A minibinder for the salivary glue protein Sgs-5

The binder covers an exposed β-strand of Sgs-5, a salivary glue protein from Tephritidae, along with the neighbouring helix and nearby loops. Everything said here about binding comes from computation: the structures and outcomes are predicted, not measured.

Target sequence: MFTIRNIFVFFPLLTGLAIAANSQQLQEIAATERPVCSERCNLAFRCDPYYSGPPVWTIIDGVCKLFKTDCLFASTNCHRQNSCLPKLTTTSQQICQTKCMDACEQAPIKPVCGVFPYVTVHGDRNDGMITFKNQCELDKWSCWNSKAYISVSEGTCF

Starting binder: NRLVINGSFDSDEVDDVLAIFFKQAESSGSSSSSSGSDELTLTPEQLEEIRERNRARKAARAAARQ

In silico complex, binder last:
Amino acid sequence: MFTIRNIFVFFPLLTGLAIAANSQQLQEIAATERPVCSERCNLAFRCDPYYSGPPVWTIIDGVCKLFKTDCLFASTNCHRQNSCLPKLTTTSQQICQTKCMDACEQAPIKPVCGVFPYVTVHGDRNDGMITFKNQCELDKWSCWNSKAYISVSEGTCF
Amino acid sequence: NRLVINGSFDSDEVDDVLAIFFKQAESSGSSSSSSGSDELTLTPEQLEEIRERNRARKAARAAARQ
């Protein structure tokens, strides 16, 4: 006839789902309307910028940007939450690259140093430090080459 | 443990510079890479080639807009 084992496995799901559908859903919606700035994010990230996984793609103010790792993306969102800024969301590389920075020929010359981590074929951790003639050219190169910088500073690399 | 590229390059020029660097790194299996912290040094001839190629690209783009 019937086996009792399967009935006990389904019991917690049915009870939890029915209770949460009506009252908790409305309370959760009201709580999520609060400013993100009221919830503090713990900045305990220890990211490895040399991790060779895929970059994380996001659109910021209509411009495609990328982060070297998902850890660095999460860390940036944590900082944004603590600064009362909107949370960044991810997109695909294909969608993002339709929005790469592109109109750089009229930007003024203001040199910047971009830091691009990589791992050599021998396993050595290296920083590629590249001077671009302005931020626009750095962001253009970064987007089209799928190479995330982890920092940028004013002036030439030294 | 650093590769430093100085010279206020645009994005197209950076591609040319990196191609030279990685081509040299592939062909040199010797100990001339004592550390990865050396600055990339272009010969004056290599730099002029990069600048000339970029000028030609910009001229071709300008002609295409006419």

The binder's first strand pairs with the target's strand, then a loop leads into a helix resting against the target's Glu137 and Trp141. Residues numbered above 100 belong to the target, and all mutations are in the binder. Each mutant is made from, and compared with, the incumbent, the best design so far.

S8V changes a loop serine that lies against the target's Lys133. It is predicted to help binding greatly and becomes the incumbent. Val8 touches Pro111 and Thr131 as well as Lys133, and the backbone hydrogen bond with Thr131 passes from the binder's Ile5 to Phe9. The small branched side chain probably fills a partly nonpolar niche and settles the loop.

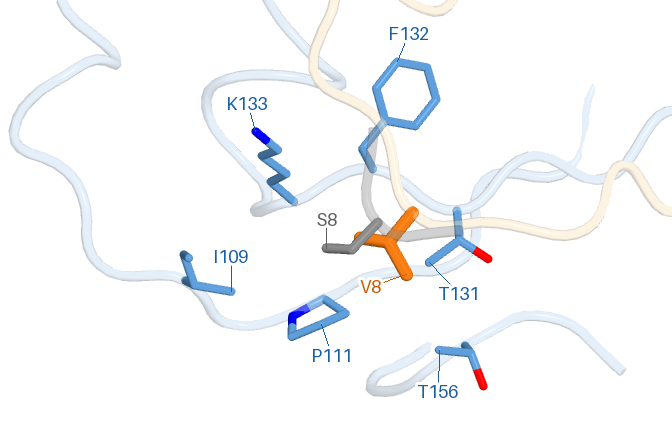
S8V near the target's Pro111, Thr131 and Lys133, with the old side chain gray, the new one orange and target residues blue. Here and below, any dashes link polar atoms that lie close in one sampled model; the text goes by what most predictions agree on, which may be fewer bonds.

D15N replaces a helix aspartate that hydrogen-bonds to Trp141. The mutant's predicted affinity is higher than the incumbent's, so it takes over. Asn15 keeps the same bond, leaving the gain unexplained by contacts, though a neutral amide may cost less to shield from water than a carboxylate.

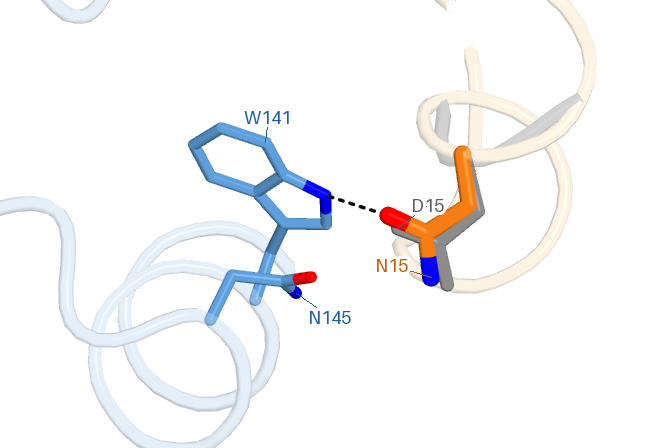
D15N beside the target's Trp141 and Asn145.

N1L, L3A, V4W and D10K come together. The binder's Asn1 hydrogen-bonds to Asn126, Leu3 pairs through its backbone with Asp127 and Met129, Val4 touches Met129, Cys157 and Phe158, and Asp10 meets Lys133 and the like-charged Glu137. Our model estimates that the set sharply diminishes binding, and it is dropped. Leu1 loses Asn126, Trp4 loses Cys157 and Lys10 loses Lys133, while the binder's Ile5 and Val8 leave Ile130 and Pro111. These losses may outweigh the new contacts, such as Ala3 on Tyr118, but no single mutation can be blamed.

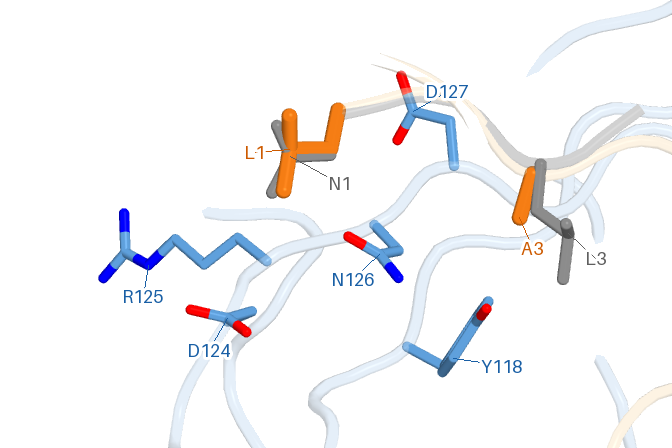
L3A and N1L by the target's Tyr118, Arg125, Asn126 and Asp127.

N1R, R2H, D12S and L18I are also combined. In the binder, Asn1 bonds to Asn126, Arg2 touches Met129 and bonds to the Phe158 backbone, Asp12 has no lasting contact, and Leu18 rests on Trp141. In the predictions, this seems to hurt binding badly, so the incumbent stays. His2 adds a contact with Asp127 and Ile18 one with Ile130, but the hydrogen bonds to Asn126 and Phe158 vanish. Those losses may contribute, though the mutations cannot be separated.

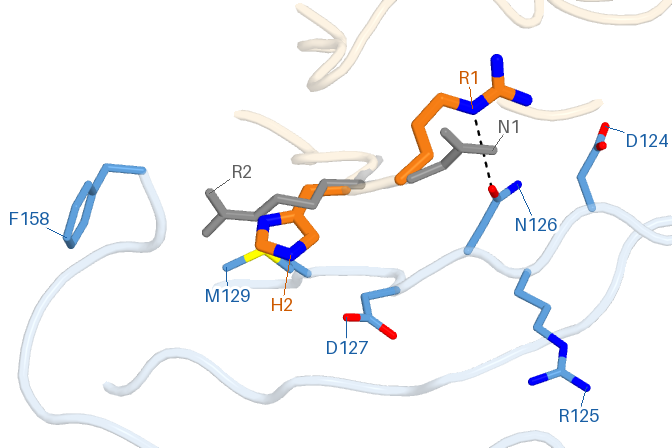
N1R and R2H near the target's Asn126, Asp127, Met129 and Phe158.

L3I, S30G, S37T and L40F alter the binder's strand-pairing Leu3 and three residues without steady target contacts. Computed affinity is higher than the incumbent's, and all four are carried forward. Ile3 keeps the pairing and leans on Asn126, Gly30 grazes His122, and Thr37 and Phe40 stay off the interface. The binder's Leu18 now reaches Ile130 and its Phe22 reaches Tyr118. Better seating of the helix could explain the gain, which belongs to the set as a whole.

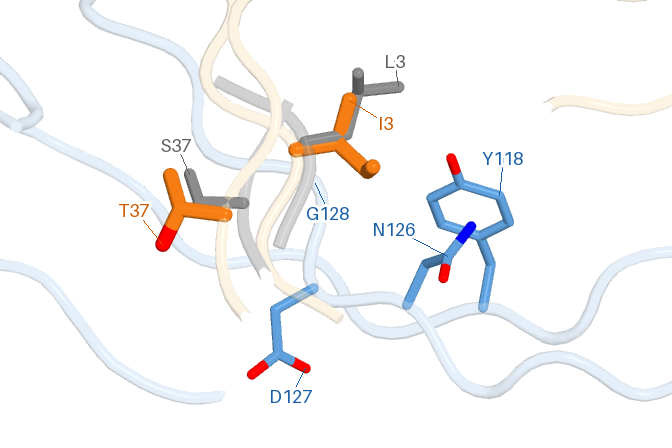
L3I and S37T, with the target's Tyr118, Asn126, Asp127 and Gly128.

N1R, D10H, S11V and L18Y span both strand and helix. The binder's Asn1 bonds to Asn126, Asp10 meets Lys133 and Glu137, Ser11 hydrogen-bonds to Glu137 and touches Lys140 and Trp141, and Leu18 covers Ile130 and Trp141. Our model estimates much weaker binding, and the mutant is discarded. It cannot be placed reliably on the target, so its contacts are unknown. Valine lacks serine's hydroxyl and tyrosine may crowd the helix face, but both explanations are conjecture.

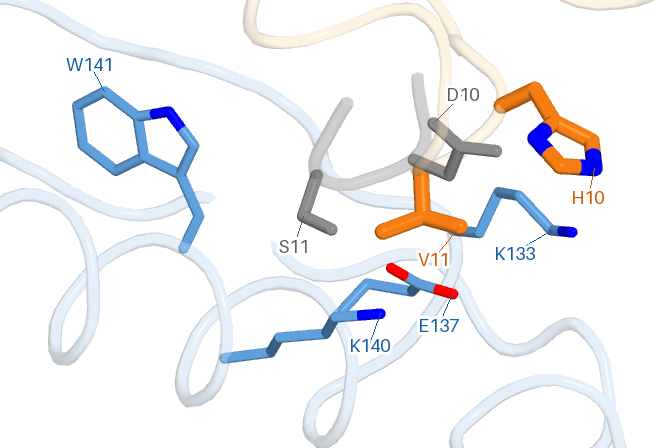
S11V and D10H, laid onto the earlier design's pose, by the target's Lys133, Glu137, Lys140 and Trp141.

I5F enlarges a strand residue that pairs with Met129 and sits on Ile130. It seems not to matter for predicted binding and is not kept. Phe5 makes the same contacts, suggesting that either hydrophobic side chain serves.

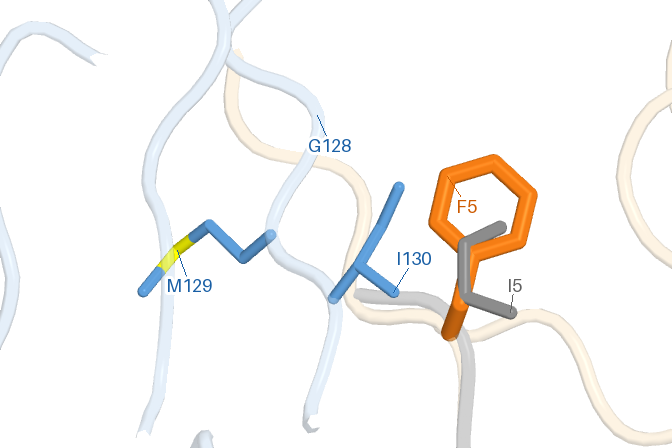
I5F beside the target's Gly128, Met129 and Ile130.

E52A removes a charge in the binder's second helix that has no regular contact with the target. Predicted affinity is about the same, and the incumbent stands. Ala52 makes no steady contact either, which probably explains the indifference.

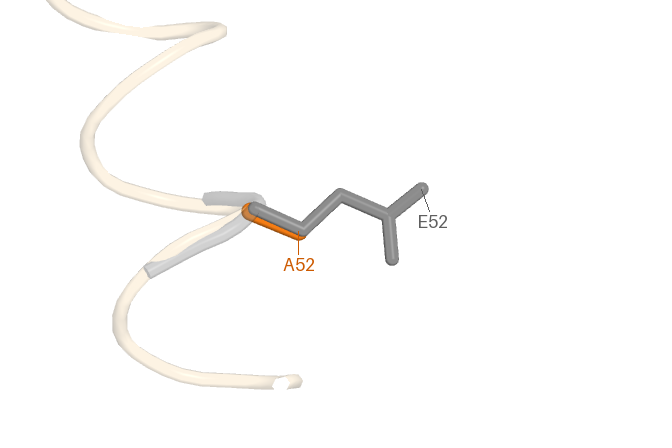
E52A, with no target residue close enough to draw.

R2K swaps the arginine that touches Met129 and bonds to the Phe158 backbone. Our model estimates essentially unchanged binding, so arginine stays. Lys2 retains Met129 but drops the hydrogen bond, which apparently contributes little.

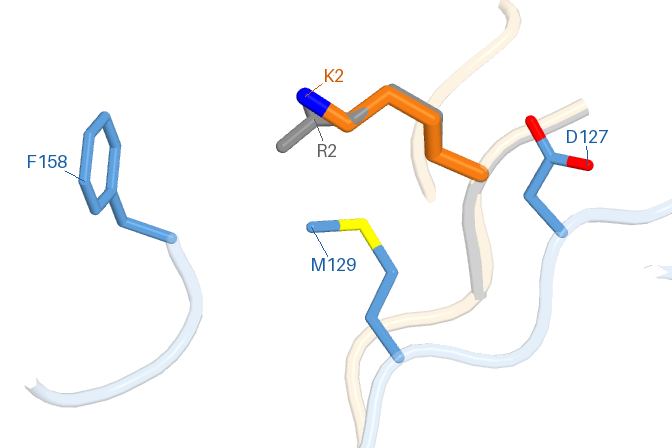
R2K near the target's Asp127, Met129 and Phe158.

L18M replaces the helix leucine lying across Ile130 and Trp141. The mutation makes no clear difference to modelled binding and is set aside. Met18 touches only Ile130, while the binder's Asn15 gains a hydrogen bond to Asn145, perhaps offsetting the lost packing.

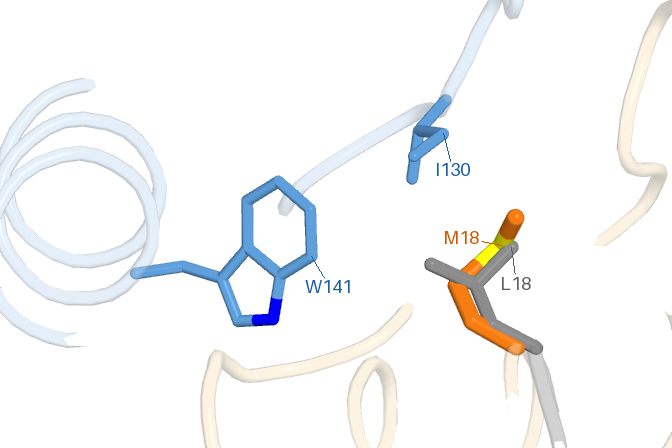
L18M beside the target's Ile130 and Trp141.

F9L changes a loop residue whose backbone bonds to Thr131 and Lys133. The mutant's computed affinity is lower than the incumbent's, and it is rejected. Leu9 keeps those bonds, so the contacts do not explain the decline. The aromatic ring may support the binder's own fold.

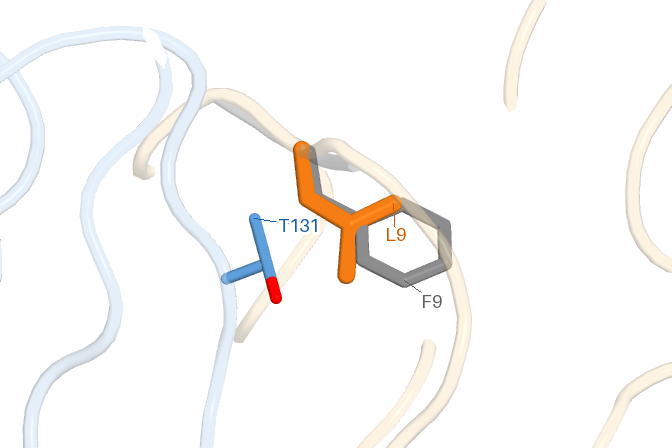
F9L next to the target's Thr131.

R2M takes the charge from the arginine contacting Met129 and Phe158. Our model estimates that binding hardly changes, and the incumbent remains. Like lysine, Met2 touches Met129 without bonding to Phe158, so a long side chain seems sufficient, charged or not.

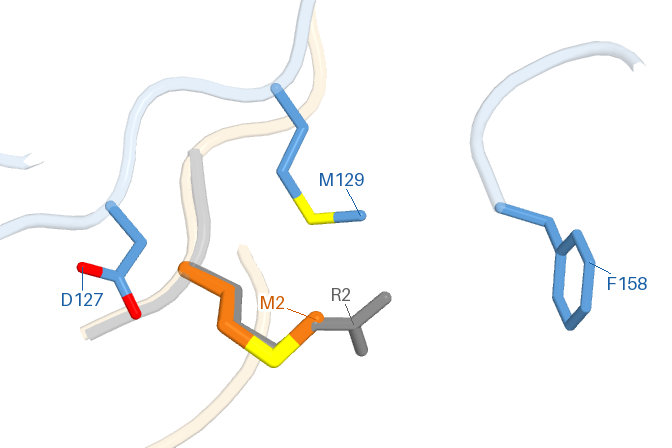
R2M near the target's Asp127, Met129 and Phe158.

G30T adds a side chain to the loop glycine that brushes His122. It is predicted to have little effect on binding and is not adopted. Thr30 has no steady contact, suggesting that the fleeting touch is dispensable.

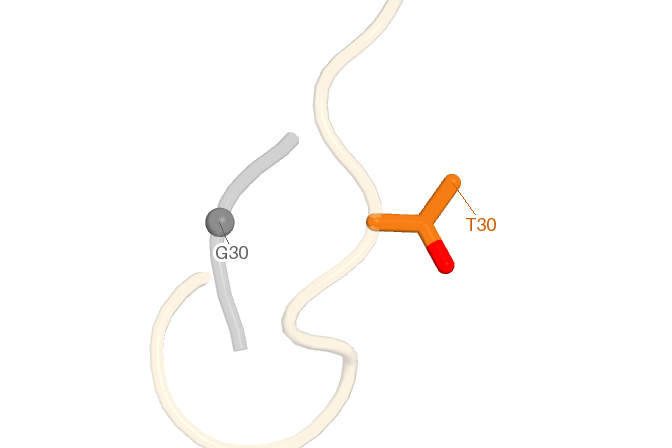
G30T, with the old binder laid onto the new pose and no target residue close enough to draw.

I3V shortens the isoleucine that leans on Asn126 and pairs with Asp127 and Met129. Expected affinity is about level with the incumbent's, so isoleucine stays. Val3 preserves all these contacts, probably because it is also β-branched and well suited to a strand.

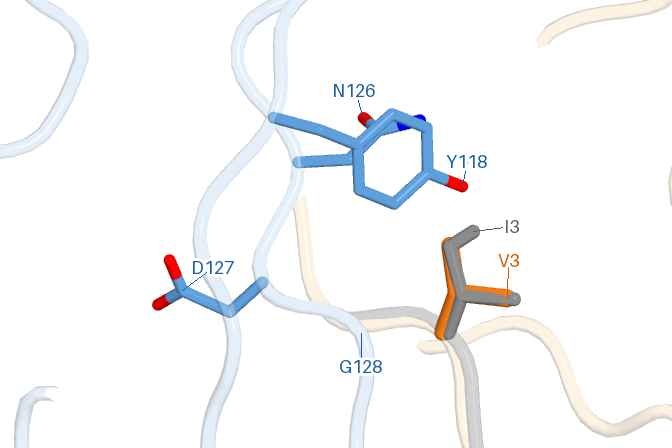
I3V by the target's Tyr118, Asn126, Asp127 and Gly128.

V8L lengthens the valine nestled among Pro111, Thr131 and Lys133. Our model estimates that it diminishes binding, and valine is retained. Leu8 loses Thr131, whose backbone bond returns from the binder's Phe9 to Ile5, as with serine, although the binder's Asn6 gains bonds to Thr131 and Cys157. The niche seems to fit valine better than either a smaller polar residue or a longer nonpolar one.

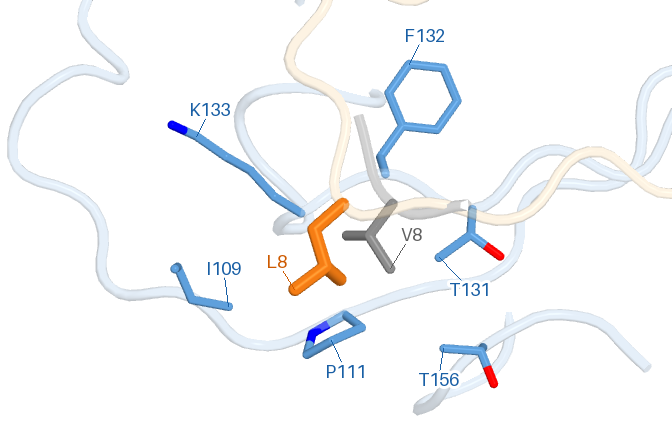
V8L among the target's Pro111, Thr131 and Lys133.

N1D, I3N, D10W and F21L form one mutant. The binder's Asn1 and Ile3 pair with the target strand and contact Asn126, Asp10 meets Lys133 and Glu137, and Phe21 skims Tyr118. The combination is predicted to hurt binding severely and is dropped. No dependable pose emerges. An acid near Asp127, a poorer strand former at position 3 and a bulky tryptophan in the loop are all plausible causes, none tested alone.

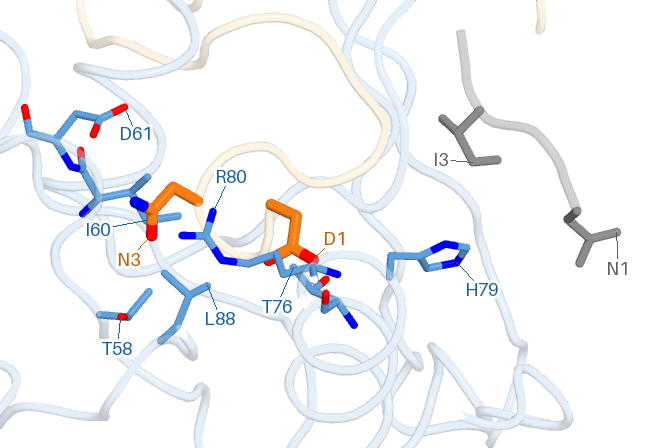
I3N and N1D, laid onto the earlier design's pose, with target residues including Thr58, Asp61, His79 and Arg80.

The best design carries L3I, S8V, D15N, S30G, S37T and L40F. It is predicted to bind far better than the start, with a confidently modelled interface.

Final binder: NRIVINGVFDSDEVNDVLAIFFKQAESSGGSSSSSGTDEFTLTPEQLEEIRERNRARKAARAAARQ

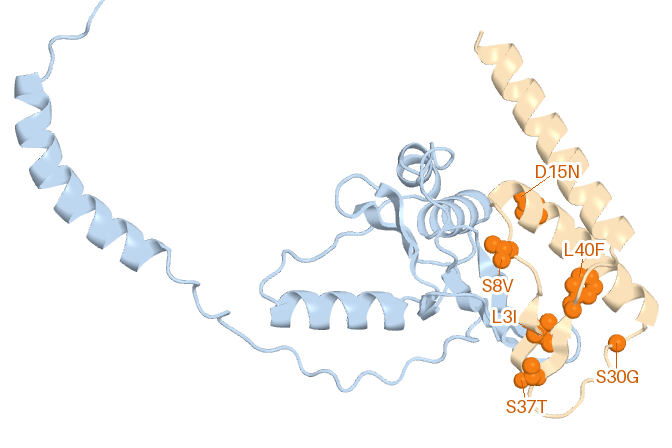
The final complex, with the target pale blue, the binder pale orange and side chains that differ from the start as orange spheres.

The predictions favor a binder whose opening strand pairs with the target's Arg125, Asp127 and Met129, followed by a loop whose backbone bonds to Thr131 and Lys133. The clearest preferences are valine at binder position 8, phenylalanine at 9 and asparagine over aspartate at 15. Position 2 accepts long side chains, 3 isoleucine or valine, 5 isoleucine or phenylalanine, and 18 leucine or methionine. Val4 on Met129 and Cys157, Ser11 on Glu137, Val14 on Ile130, Phe132 and Trp141, and Phe22 on Tyr118 complete the main contacts, though none is tested alone. The predictions argue against leucine at 8 or 9. They also suggest caution in replacing the binder's Asn1 or Asp10, since every mutant that does so fares far worse, albeit always alongside other mutations.